# Substitutions in a minibinder against UPF0235 protein BDK89_1809

A loop arginine, offering both a charged tip and a long aliphatic stem, stands out in the site examined on BDK89_1809, a UPF0235 protein from Actinomycetota. Other basic side chains accompany it, along with loops bearing proline, alanine and valine.

Target sequence: MARLVVRVRPGARRSGFTGWYGDHPKLAVAAPPVDGAANDECVRVIATTFGVRPRDVRLVIGAASRTKHFEIDGVDDAEVADALDRLIGAG

Starting sequence of the 64-residue binder: SEKRALFLEAWKLMLAAYDANGDEDNDEIHDVLYEIVEAYEDPGKSVADVKKILAKFKKVVARN

Computed backbone of the complex, before any changes:
């Protein structure tokens, strides 16, 4: 199980990890930040990025917040950090 | 609801500002947009509370 904290950029044309906002990866989502749409898109992007199923990704803090905390089953913290470094560079 | 209409106003303003400059990524605008989202989602926040944040949001958009 890994923990991931992201800064969400809502309303992007394309979803994906795009950079760093301080110590947290910035996650662009092609969805508005209401009615669960951005949260659902975050889960989808995280699952795809780290090779797990959507059910393995849980939003645990920040449902209405720009800073969102996820738990991810099937990967560890080192694997998540390594994947982010390859995708968007070391923070 | 009236809180939702206020959020939609902010959302449309942000998208219009980005349309002129492409798919712009502005953290100051996004931070205040999420203040509106939090107030919209909070049943303890009034329409007046959301209106105050919307006024702040409009100033942020205008200066960015």
């Amino acid at each position: 199980m890994a923990r991931l904290v992201v800064r969400v950029r809502p309303g992007a044309r394309r979803s994906g990890f795009t950079g760093w906002y301080g110590d947290h990866p910035k996650l662009a989502v092609a969805a508005p930040p209401v009615d669960g749409a951005a949260n659902d898109e975050c889960v989808r992007v995280i699952a795809t990025t780290f090779g797990v199923r959507p059910r393995d990704v849980r939003l645990v803090i920040g449902a209405a917040s720009r800073t969102k905390h996820f738990e991810i089953d099937g990967v560890d913290d080192a694997e998540v950090a390594d994947a982010l470094d390859r995708l968007i560079g070391a923070g | 609801s009236e809180k939702r209409a206020l959020f939609l106003e902010a959302w449309k303003l942000m998208l219009a500002a980005y349309d002129a400059n492409g798919d712009e990524d502005n953290d100051e605008i996004h931070d205040v947009l999420y203040e509106i989202v939090e107030a919209y989602e909070d049943p303890g926040k009034s329409v007046a509370d959301v209106k105050k944040i919307l006024a702040k949001f409009k100033k942020v958009v205008a200066r960015n």

All structures and outcomes are computed rather than measured, with each effect inferred by comparing predicted interfaces. Each design is made from, and judged against, the best one so far, called the reference. Substitutions always refer to the binder.

Initially, binder Asp27 and Asp31 form salt bridges with that arginine, target Arg66, while binder His30 and Tyr34 lie against it. From the binder's first helix, Phe7 and Trp11 reach the area around target Pro33.

Design 1. Variant D23R/V37Y/E38L is predicted to be strongly affinity-lowering. In the reference, binder Val37 and Glu38, on the second helix, both meet target Ala64 and respectively touch target Pro33 and Ser65, while binder Asp23 has no consistent partner. The variant cannot be placed reliably on the target. Crowding by tyrosine or added positive charge near a basic site may contribute, but neither is tested alone.

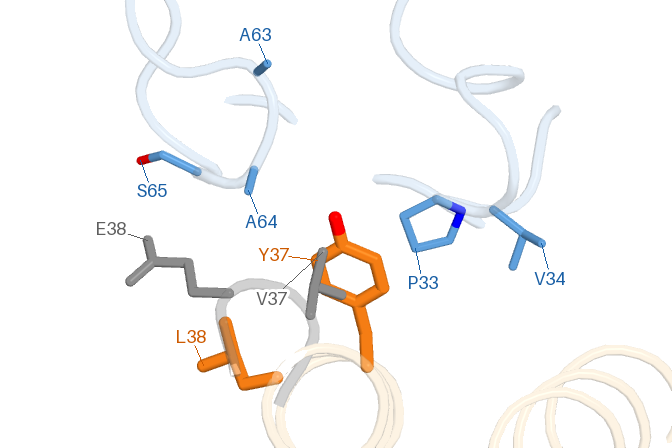
V37Y/E38L near target Pro33, Val34, Ala64 and Ser65, with old side chains in gray, new ones in orange and target residues in blue. The close-ups each come from a single predicted structure, whose polar contacts are dashed; only those that persist from model to model count as bonds in the text.

Design 2. Following Y18N/E24D/E38V, predicted affinity is roughly maintained. Binder position 18 remains peripheral, loop position 24 loses its backbone hydrogen bond to target Arg9, and Val38 only grazes target Ala64. Binder Phe7, Trp11 and Met14 gain packing against target Pro32, Ala31 and Pro10, respectively, which may offset the losses.

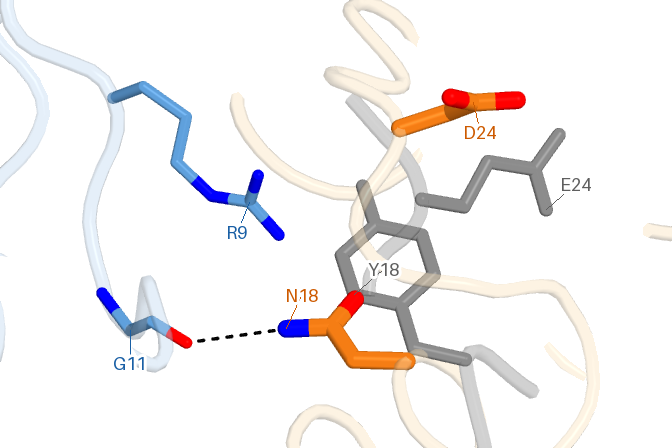
Y18N/E24D beside target Arg9 and Gly11.

Design 3. Substitution E38T is predicted to underperform the reference. Binder Glu38 rests on target Ala64 and Ser65, whereas the shorter threonine scarcely reaches the alanine. Binder Asp27 also loses its salt bridge to target Lys26. Both changes occur in design 2 without a net penalty, so they are at most a partial explanation.

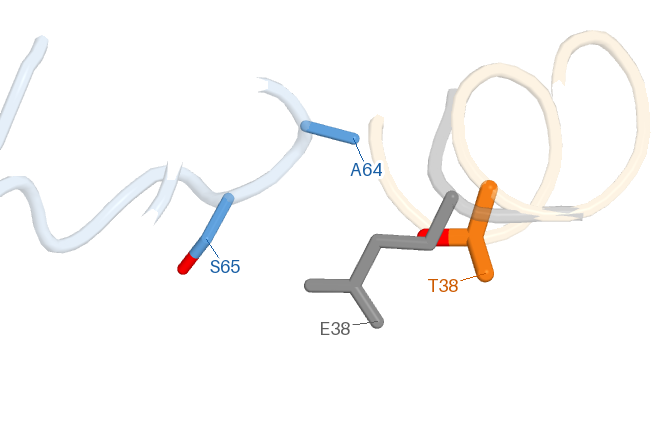
E38T beside target Ala64 and Ser65.

Design 4. The computed affinity class for G22W/D31E/Y34Q is severely compromised. In the reference, binder Gly22 makes no lasting contact, Asp31 bridges target Arg7 and Arg66, and Tyr34 spans target Pro10, Pro33, Ala64, Ser65 and Arg66. No dependable complex emerges for the variant. Losing the broad aromatic ring is a plausible cause, though the three effects cannot be separated.

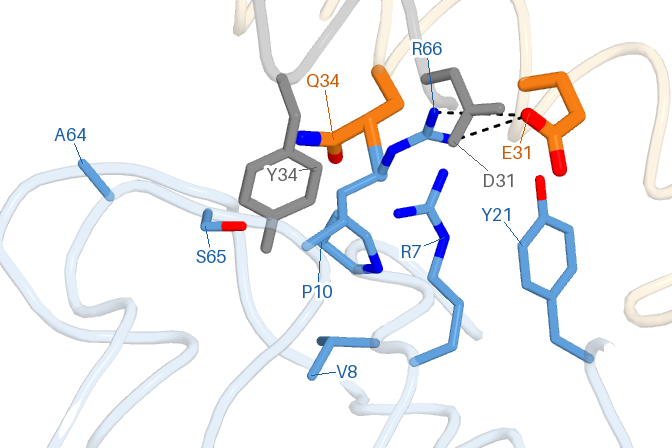
D31E/Y34Q among target Arg7, Pro10, Ala64, Ser65 and Arg66.

Design 5. The modelled effect of E24A on binding is about neutral. Binder Glu24 hydrogen-bonds through its backbone to target Arg9, which alanine merely brushes. The backbone of neighbouring binder Asp23 takes up a bond to the same arginine, suggesting that the loop can adjust. The starting design remains the reference.

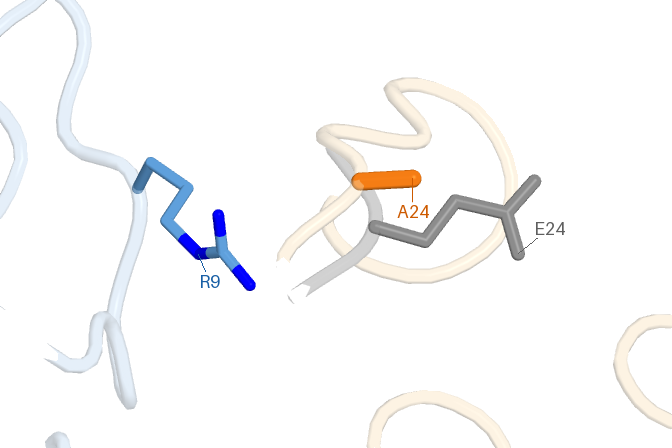
E24A beside target Arg9.

Design 6. Evaluating D31S/Y34W/E38D suggests much poorer predicted binding. The set removes the binder charge paired with target Arg7 and Arg66, enlarges the ring lying on target Pro10 and Pro33, and shortens the side chain beside target Ser65. The resulting arrangement is too uncertain to show which change matters most.

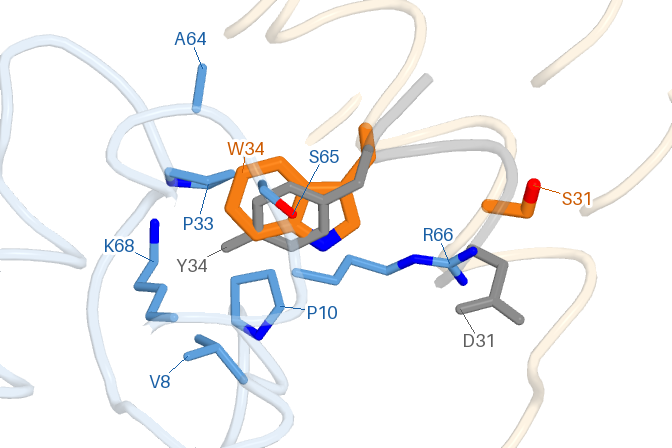
D31S/Y34W among target Pro10, Pro33, Ser65, Arg66 and Lys68.

Design 7. Variant D27Y is predicted to be affinity-lowering. Binder Asp27 forms salt bridges with target Lys26 and Arg66, plus a backbone hydrogen bond to the latter. Tyrosine keeps only the packing against target Tyr21, suggesting that this basic patch is better served by a carboxylate than by a neutral ring.

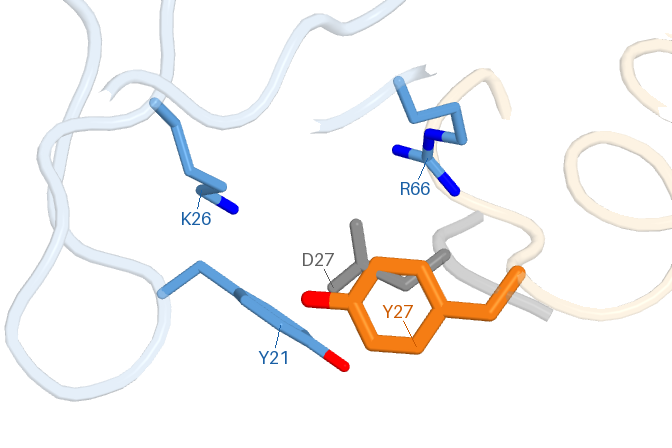
D27Y beside target Tyr21, Lys26 and Arg66.

Design 8. Following W11G, predicted affinity decreases sharply. The indole of binder Trp11 covers target Pro10, Gly11, Pro32 and Pro33, and with glycine no credible bound arrangement is found. Aromatic faces pair well with proline rings, so the lost surface probably matters, although glycine may also destabilize the first helix.

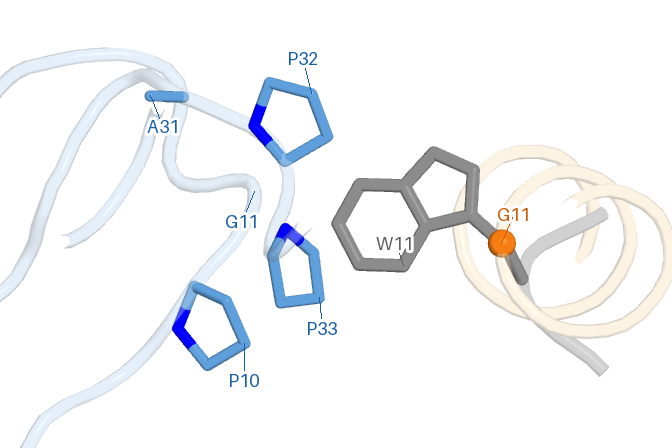
W11G among target Pro10, Gly11, Pro32 and Pro33.

Design 9. Substitution D31P is predicted to fall far short of the reference. Binder Asp31 pairs with target Arg7 and Arg66, whereas the proline variant has no well-defined position on the target. Proline removes the charge and a backbone hydrogen-bond donor within the second helix, and either loss could be responsible.

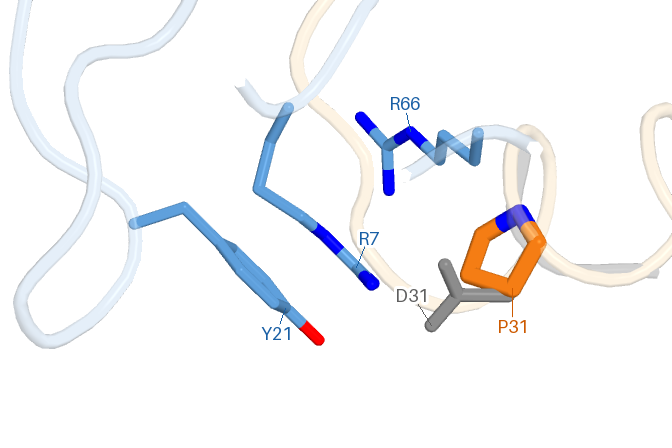
D31P, overlaid on the reference pose, near target Arg7, Tyr21 and Arg66.

Design 10. For E38W, computed affinity is classed as compromised. Despite its size, tryptophan only skims target Ala64, where glutamate sits against both that residue and target Ser65. Binder Glu41 also loses its contact with the alanine. The bulky ring seems to fit this loop poorly.

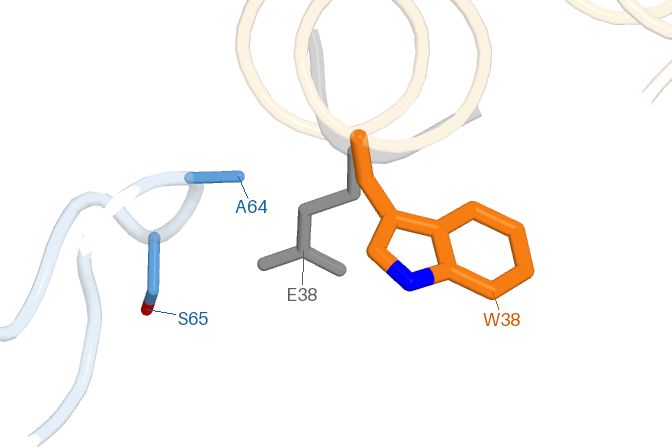
E38W beside target Ala64 and Ser65.

Design 11. The modelled effect of Y40L on binding is a large improvement. Binder Tyr40, on the second helix, leans on target Val34, which leucine hardly reaches. Elsewhere, binder Asp19 gains a salt bridge to target Arg13, but that bridge also appears in the neutral design 5, so the contacts do not readily explain the gain. Y40L is carried forward.

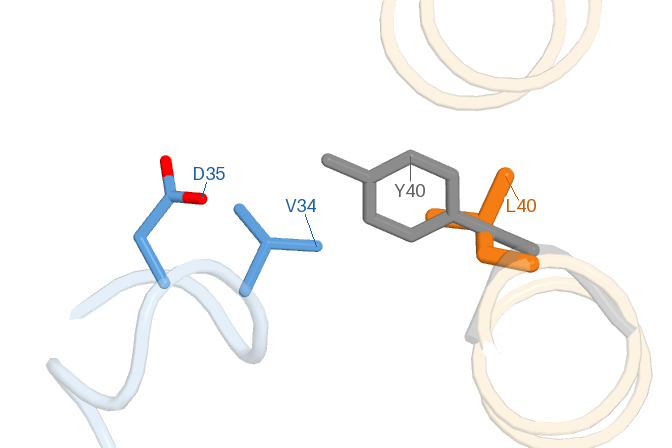
Y40L beside target Val34 and Asp35.

Design 12. Evaluating H30I suggests better predicted binding. Isoleucine retains the histidine's packing against target Arg9 and Arg66, while giving up contact with target Pro10 and a hydrogen bond to target Arg66. A nonpolar side chain may suit the arginine stems. Binder Tyr18 also settles against target Arg9, and binder Glu38 gains a hydrogen bond to target Ser65. The reference now carries H30I/Y40L.

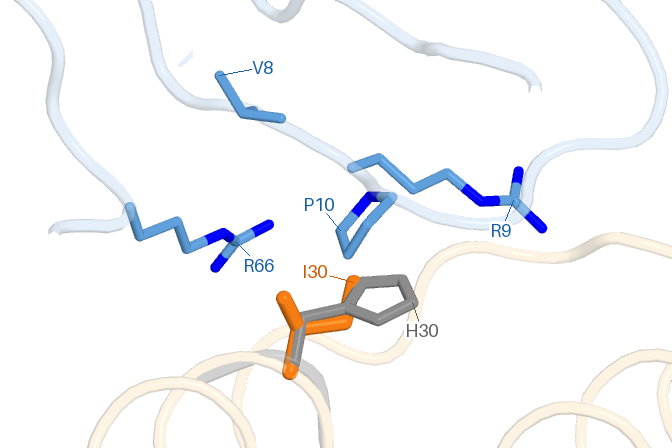
H30I among target Val8, Arg9, Pro10 and Arg66.

Design 13. Variant Y34R is predicted to be strongly affinity-lowering. Binder Tyr34 links target Pro10 and Pro33 with the target loop from Ala64 to Arg66, and the arginine variant cannot be positioned with confidence. The likely costs are the missing flat ring and a positive charge next to target Arg66.

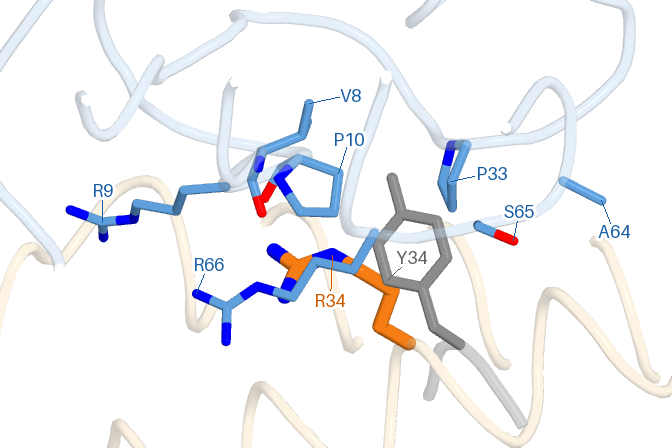
Y34R, overlaid on the reference pose, near target Pro10, Pro33, Ala64, Ser65 and Arg66.

Design 14. Following F7I/Y18W/I30E, predicted affinity decreases greatly. Binder Ile7 keeps target Val34 but loses target Pro33, and binder Trp18 lacks the tyrosine's hydrogen bond to the target Pro10 backbone. Binder Glu30 forms salt bridges with target Arg9 and Arg66, yet these do not rescue the set. Desolvating the carboxylate may be costly, although its effect is not isolated.

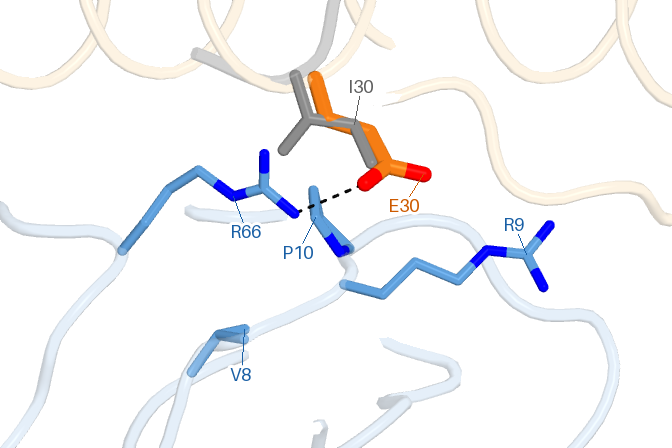
I30E among target Val8, Arg9, Pro10 and Arg66.

Design 15. The set M14F/A17F/Y18T is predicted to outperform the reference. On the binder's first helix, position 14 shifts from target Pro10 to target Arg9, while position 17 still has no consistent contact. Binder Thr18 replaces the tyrosine's broader contacts with a hydrogen bond to that arginine, and binder Asp23 gains a salt bridge and a hydrogen bond to target Arg13. Closer engagement of these arginines may underlie the gain, but no single substitution can be credited. All three join the reference.

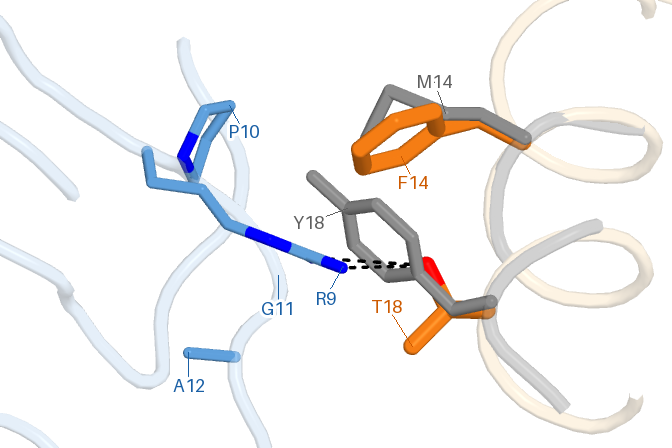
M14F/Y18T beside target Arg9, Pro10, Gly11 and Ala12.

Design 16. For D23G, computed affinity is essentially unaltered. Glycine keeps the backbone hydrogen bond to target Arg9 but loses the aspartate's contacts with target Ala12 and Arg13. Binder Phe14 and Thr18 also lose their interactions with target Arg9. These contacts therefore seem dispensable, which weakens the explanation offered for design 15. The reference is retained.

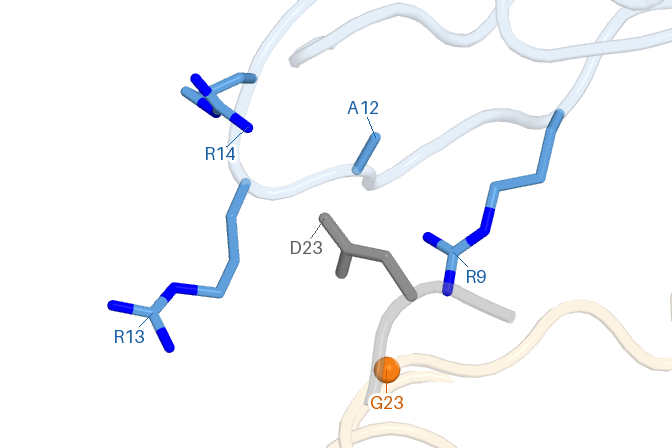
D23G beside target Arg9, Ala12, Arg13 and Arg14.

Design 17. The modelled effect of W11S/I30E/L33N on binding is a large reduction. In the reference, binder Trp11 covers the target prolines, Ile30 lies along target Arg9 and Arg66, and Leu33 just reaches target Pro10. With all three made polar, no reliable complex results. Loss of the indole could suffice, by analogy with design 8.

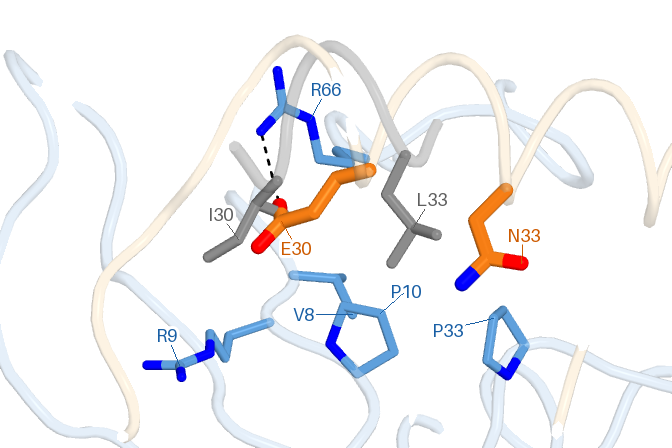
I30E/L33N among target Arg9, Pro10, Pro33 and Arg66.

The best overall is design 15, which carries M14F/A17F/Y18T/H30I/Y40L. Its interface is modelled with confidence, and it is predicted to bind far better than the starting design.

Final sequence: SEKRALFLEAWKLFLAFTDANGDEDNDEIIDVLYEIVEALEDPGKSVADVKKILAKFKKVVARN

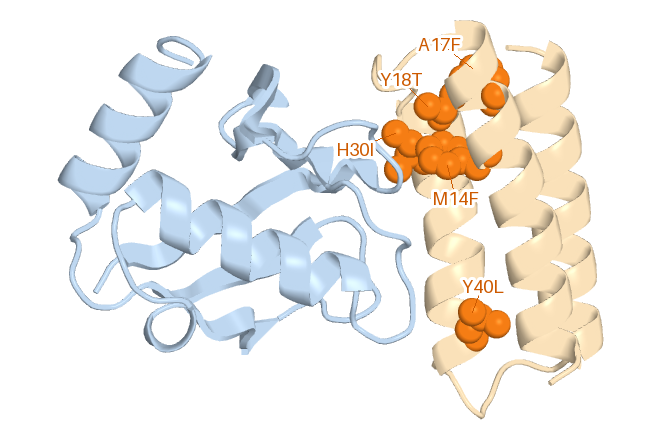
The final complex, with the target in pale blue, the binder in pale orange and side chains that differ from the start as orange spheres.

Against this target, the predictions favor aromatic cover for the prolines and acidic partners for the basic patch. Binder Trp11 and Tyr34 provide the cover, supported by Phe7 and Val37, while binder Asp27 and Asp31 together engage target Arg7, Lys26 and Arg66. Elsewhere in the binder, they favor isoleucine at 30, glutamate at 38, leucine over tyrosine at 40, and Phe14, Phe17 and Thr18 as a group. Loop positions 23 and 24 tolerate small side chains. The predictions disfavor removing the ring at 11 or 34, replacing the acid at 27 with tyrosine or that at 31 with proline, and placing threonine or tryptophan at 38.